# Mutational analysis of a nanobody against a head-tail adaptor protein

A methionine on a strand of the target, the head-tail adaptor protein from Alphaproteobacteria, lay where the framework and CDR3 of the starting nanobody met. All structures and binding changes described here were computed predictions, not measurements.

Target sequence: MTPPVLKHRLVLETPMSMPDGAGGQTASWAVLGILWGELMPRTGRETTGETGPLSTASYRIMVRAAPPGQSNRPAPGQRLLLGLRRFRILVVTEADTQGRYLSCLSEEEVAS

Starting nanobody: EVQLLESGGGEVQPGGSLRLSCAASGFTFSKSIMSWYRQAPGKQREWVSTINKDGDTAYAESVKGRFTISRDNAKNTLYLQMSSLRAEDTAVYYCAKFPSSSGSSTAGLINAYWGQGTLVTVKP

Numbering is sequential along each chain rather than by an antibody scheme. That methionine, target Met16, touched binder Tyr37, Phe98, Leu109 and Ile110. Each candidate was built on the running best, and only improvements were carried forward.

## 1. A107G/L109A

Following A107G/L109A, the predicted complex was about equally stable, and the starting design was retained. Binder Gly107 lost alanine's contacts with target Pro76 and Gln78, while Ala109 kept target Pro15 and Met16 but not Ser17. A new hydrogen bond from binder Lys53 to target Gln70 may have compensated.

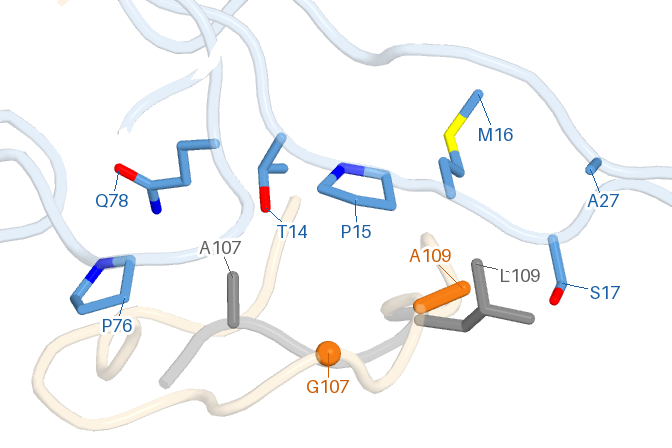
A107G/L109A is shown near target Pro15, Met16 and Pro76, with old side chains gray, new ones orange and target residues blue. Here and below, any dashes link polar atoms that lie close in one sampled model; only those that persist from model to model count as bonds in the text.

## 2. T106Y

The T106Y variant was predicted to engage the target more strongly and became the running best. In CDR3, threonine had only grazed target Pro76; tyrosine lay against target Leu32 and Ser71 and made a backbone hydrogen bond to Gln78. The ring's reach probably outweighed contacts lost at binder Ile33 and Ala107.

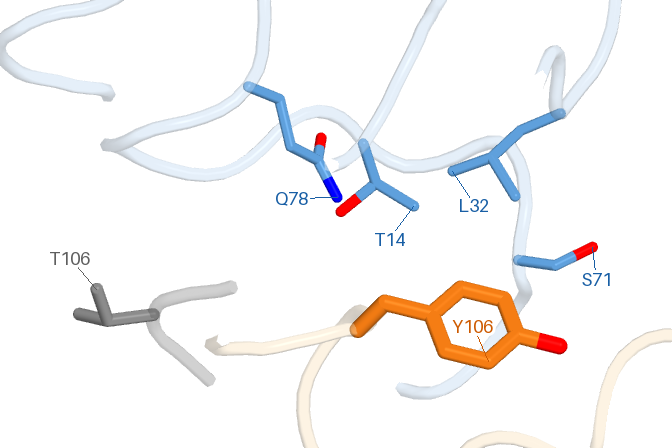
T106Y is shown near target Leu32, Ser71 and Gln78, with the old binder superimposed on the new pose.

## 3. F29V/D54L/A58M

For F29V/D54L/A58M, predicted binding improved greatly, and all three were kept. In CDR2, Met58 spanned target Val31, Gly33 and Ile34, where alanine had reached only Ile34, plausibly burying more nonpolar surface. Binder Asn52 gained a hydrogen bond to the target's Leu32 backbone. Binder Leu54 brushed target Gln70 and Asn72, and Val29 made no steady contact. Individual contributions remained unresolved.

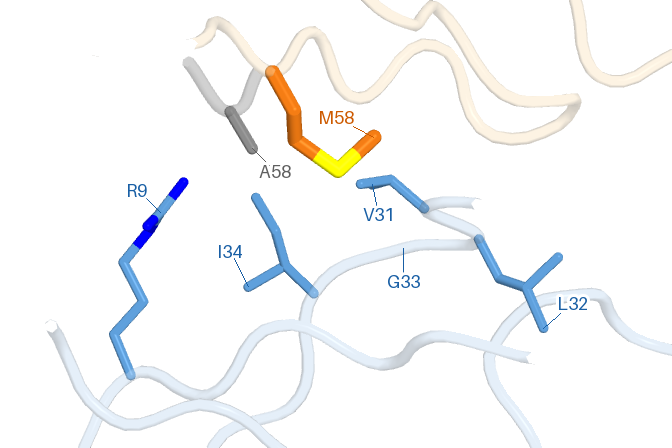
A58M is shown beside target Val31, Gly33 and Ile34.

## 4. S101P/N111S

The S101P/N111S mutations boosted predicted affinity and were carried forward. In CDR3, Pro101 settled against target Gly69 and Ser104 reached target Pro68, while position 111 remained peripheral. Proline may have stiffened the loop, although it was not tested alone.

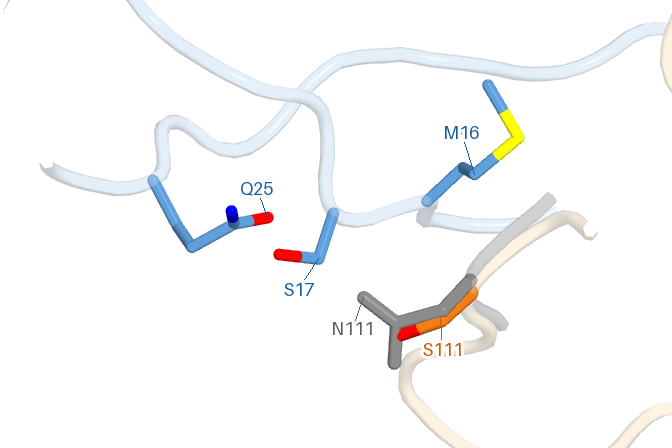
N111S is shown near target Met16, Ser17 and Gln25.

## 5. N52S/D56M/M58V/L109H

Following N52S/D56M/M58V/L109H, the modelled complex was far less stable. Binder Ser52 lost the hydrogen bond to target Leu32, and neighbouring Lys53 lost its bonds to target Gly69 and Ser71. Binder Met56 and Val58 still touched target Ile34, and His109 added hydrogen bonds to target Met16 and Ser17, apparently without offsetting the loosened CDR2.

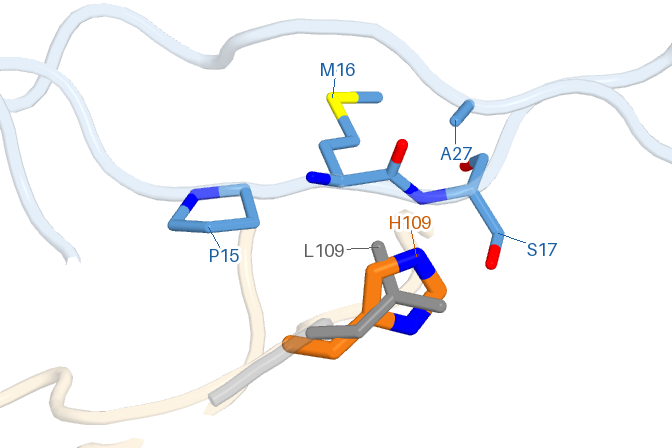
L109H is shown beside target Pro15, Met16 and Ser17.

## 6. I33N/M58I/G103Y/I110Y

The I33N/M58I/G103Y/I110Y variant was predicted to engage the target less strongly than the running best. Binder Tyr110 kept its backbone bonds but lost target Met16, and framework Tyr37 lost both Met16 and Met18, suggesting crowding by the new ring. Binder Asn33 bonded to the target's Val31 backbone, Ile58 preserved methionine's contacts, and Tyr103 found no steady partner.

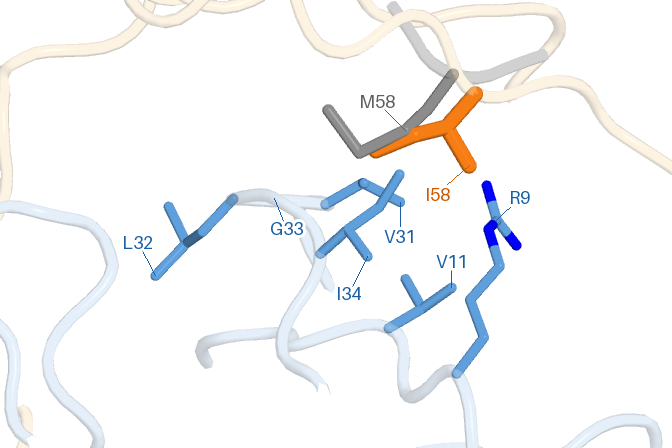
M58I is shown among target Val11, Val31 and Ile34.

## 7. I33H/N52S/S104G/S105V

For I33H/N52S/S104G/S105V, predicted binding weakened greatly. Binder His33 bonded to the target's Val31 backbone, Val105 met target Arg73 and Ala75, and Gly104 lost target Pro68. Binder Ser52 again lacked the bond to target Leu32, perhaps because serine cannot match asparagine's reach.

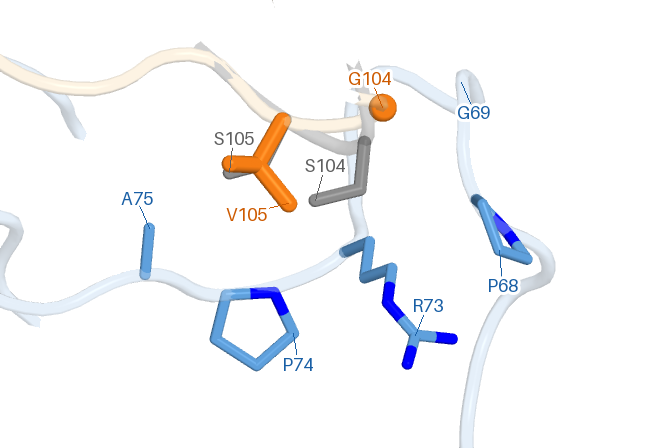
S104G/S105V is shown near target Pro68, Gly69, Arg73 and Ala75.

## 8. D56W/M58S/I110V

The D56W/M58S/I110V mutations severely compromised predicted affinity. Binder Trp56 and Ser58 scarcely reached target Ile34, Asn52 lost its contacts, and Val110 lost target Met16. A small, polar serine probably covered the hydrophobic patch poorly, though the other mutations may have contributed.

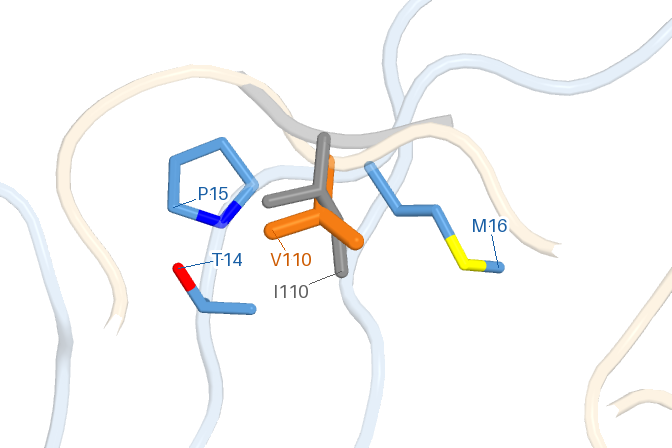
I110V is shown beside target Thr14, Pro15 and Met16.

## 9. I33T/F98I/S100D/S105G

Following I33T/F98I/S100D/S105G, the predicted complex was more stable, giving a new running best. Binder Thr33 withdrew from target Leu32, Ile98 retained only target Ala30, and Asp100 and Gly105 made little or no contact. These changes did not themselves explain the gain. Smaller side chains may have let the interface resettle: binder Thr50 reached target Val31, Leu54 reached target Asn72, and Pro101 exchanged target Gly69 for Thr14.

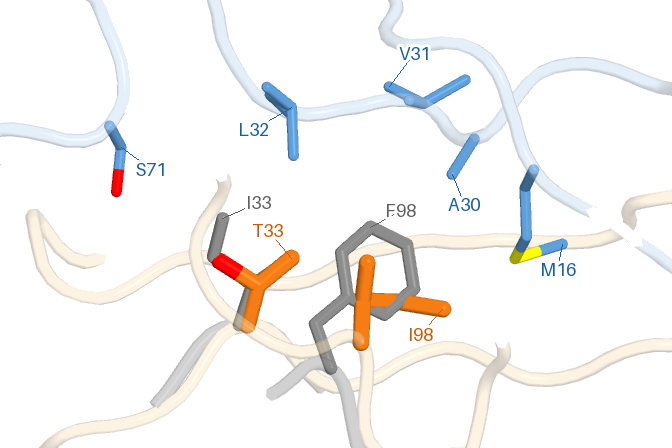
I33T/F98I is shown near target Met16, Ala30, Leu32 and Ser71.

## 10. I110V

The I110V variant was predicted to engage the target about as strongly as the running best and was not adopted. Valine lost target Thr14 but kept Met16 and the backbone hydrogen bonds with Pro15 and Ser17. Isoleucine's extra carbon therefore appeared dispensable.

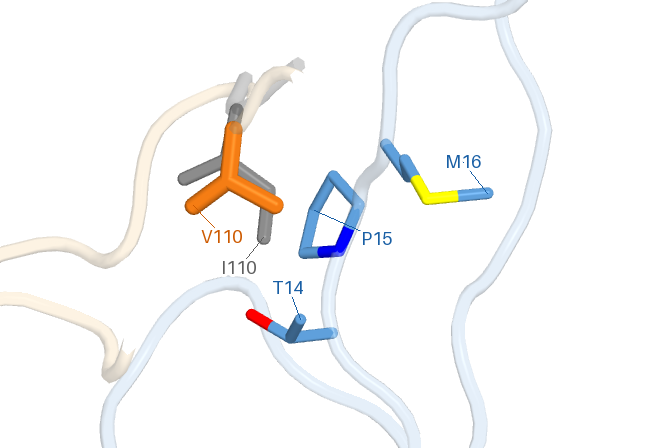
I110V is shown against target Thr14, Pro15 and Met16.

## 11. K53S/L54D/A107G

For K53S/L54D/A107G, predicted binding weakened. Binder Ser53 lost the hydrogen bond to the target's Gly69 backbone, and Asp54 traded packing against target Gln70 and Asn72 for a hydrogen bond to Asn72. Binder Gly107 released target Pro76 and Gln78, but that loss had been tolerated in candidate 1, which cast suspicion on the CDR2 mutations.

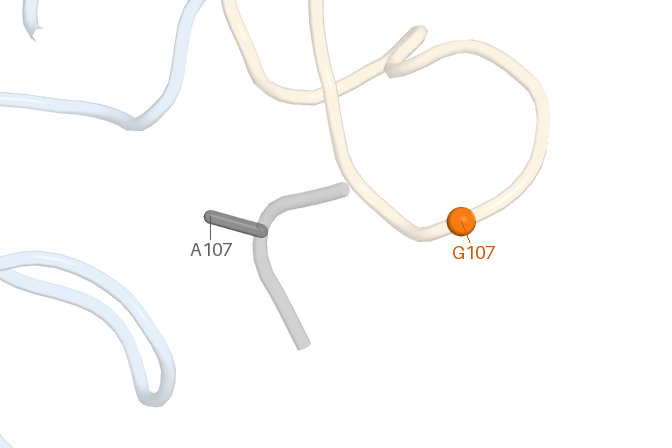
A107G is shown with the old binder superimposed on the new pose and no target residue close enough to draw.

## 12. L54T/I98N

The L54T/I98N mutations severely compromised predicted affinity. Binder Leu54 had rested on target Gln70 and Asn72, and Ile98 on target Ala30. Both replacements were more polar, but the complex could not be modelled reliably, so no new contacts could explain the result.

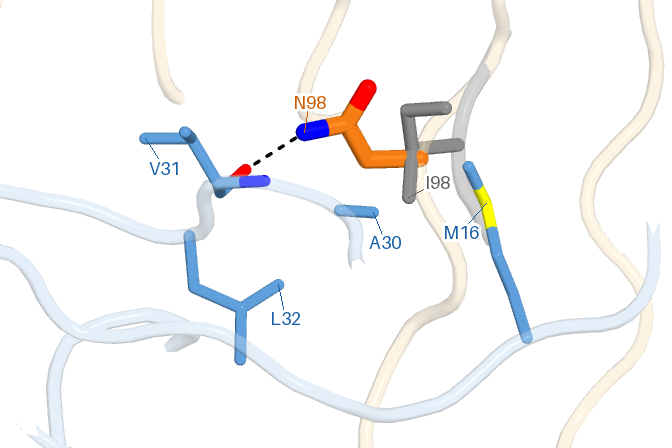
I98N is shown near target Met16, Ala30 and Leu32.

## 13. L54V/D56G/G108S/I110N

Following L54V/D56G/G108S/I110N, the modelled complex was far less stable. Binder Val54 only grazed target Gln70, Gly56 lost target Ile34, and Ser108 stayed marginal. Binder Asn110 retained only its backbone bond with target Ser17. Reduced packing in both CDR2 and CDR3 was the likely cause.

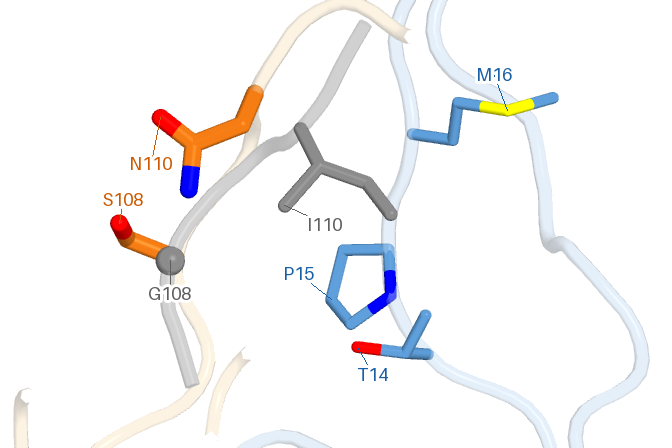
G108S/I110N is shown beside target Thr14, Pro15 and Met16.

## 14. L54S/T57E/M58Y/I110V

The L54S/T57E/M58Y/I110V variant was predicted to engage the target far less strongly than the running best. Binder Ser54 hardly reached target Gln70, Glu57 had no steady partner, Tyr58 lost target Val31, and Asn52 lost its bond to target Leu32. Since I110V alone had been neutral, the CDR2 mutations were probably responsible.

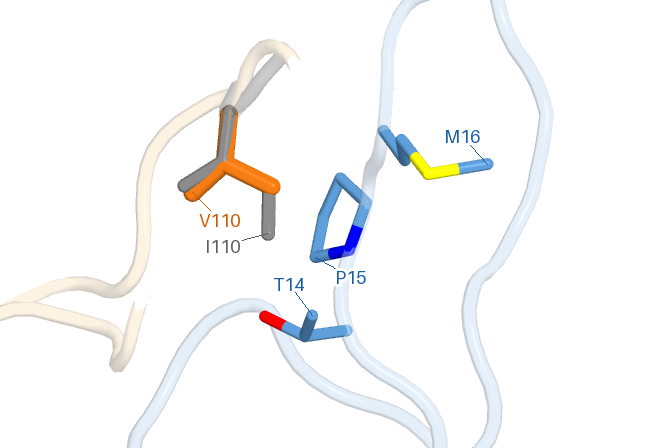
I110V is shown with target Thr14, Pro15 and Met16.

## 15. T33N/P101Y/G105S/Y106F

For T33N/P101Y/G105S/Y106F, predicted binding weakened. Binder Tyr101 touched target Ala75 instead of Thr14 and Leu32, possibly because its ring could not fit where compact proline had. Binder Asn33 gained hydrogen bonds to the target backbone, Ser105 stayed peripheral, and Phe106 preserved the ring's contacts, by then with target Pro76 and Gly77.

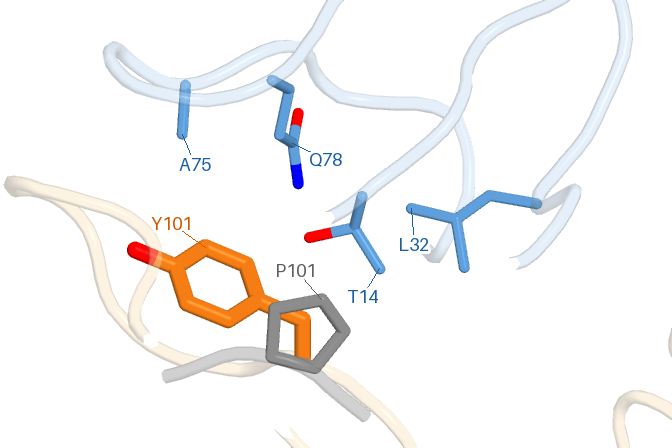
P101Y is shown among target Thr14, Leu32 and Ala75.

## 16. K53Q/M58I/I98W

The K53Q/M58I/I98W mutations left predicted affinity about unchanged and were not kept. Binder Ile58 covered methionine's patch plus target Val11, and Trp98 added target Met16. This nonpolar contact may have balanced the lost bond from binder Lys53 to target Gly69 and the lost packing at binder Pro101.

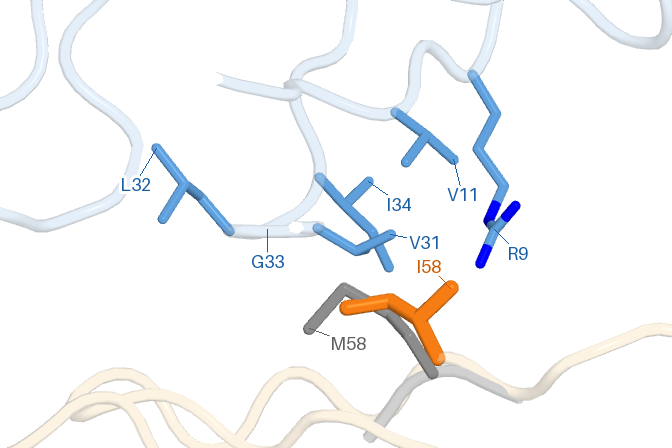
M58I is shown beside target Val11, Val31, Gly33 and Ile34.

## 17. N52F/I98Y/L109K

Following N52F/I98Y/L109K, the predicted complex was far less stable. Binder Phe52 lay along target Val31 to Gly33, but its ring could not replace asparagine's hydrogen bond. Binder Tyr98 bonded to the target's Val31 backbone, and Lys109 kept leucine's contacts. The binder shifted, perhaps to accommodate the rings, and its Thr50, Lys53 and Leu54 lost contacts.

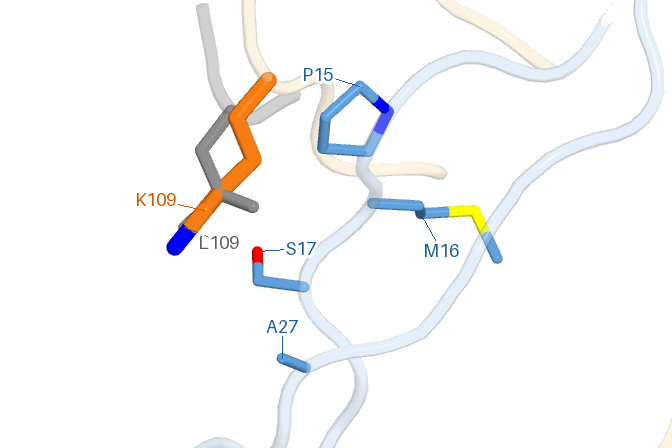
L109K is shown beside target Pro15, Met16 and Ser17.

## The preferred interface

Candidate 9 was the best design overall, with predicted binding far stronger than at the start. It accumulated F29V/I33T/D54L/A58M/F98I/S100D/S101P/S105G/T106Y/N111S.

Final nanobody: EVQLLESGGGEVQPGGSLRLSCAASGFTVSKSTMSWYRQAPGKQREWVSTINKLGDTMYAESVKGRFTISRDNAKNTLYLQMSSLRAEDTAVYYCAKIPDPSGSGYAGLISAYWGQGTLVTVKP

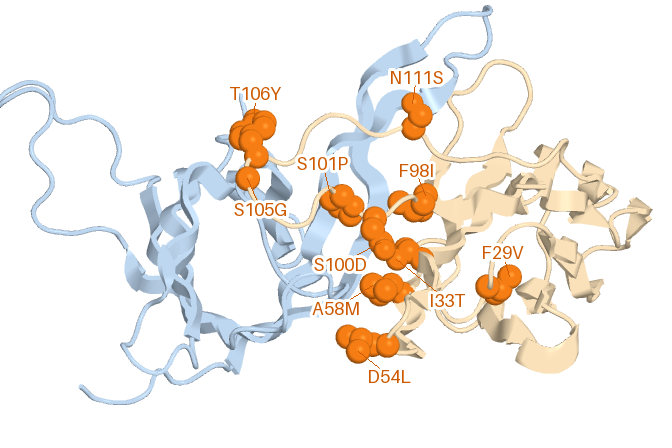
The final complex is shown with the target pale blue, the binder pale orange and the mutated side chains as orange spheres.

In CDR2, the predictions favored Asn52 bonding to the target's Leu32 backbone, Leu54 against target Gln70 and Asn72, and a sizeable nonpolar residue at 58, methionine or possibly isoleucine, over target Val31 to Ile34. In CDR3, they favored compact Pro101, a tyrosine ring at 106, and isoleucine or valine at 110, pairing with the target backbone while covering Met16. Framework Tyr37, Arg45 and Trp114, never mutated, together covered target Met16, Met18 and Pro19.

The predictions disfavored replacing binder Asn52, shortening Leu54 or making it polar, and placing serine or tyrosine at 58 or asparagine or tyrosine at 110, although each of these inferences rested on combined mutations. New hydrogen bonds elsewhere repeatedly failed to rescue candidates that had lost contacts at these positions.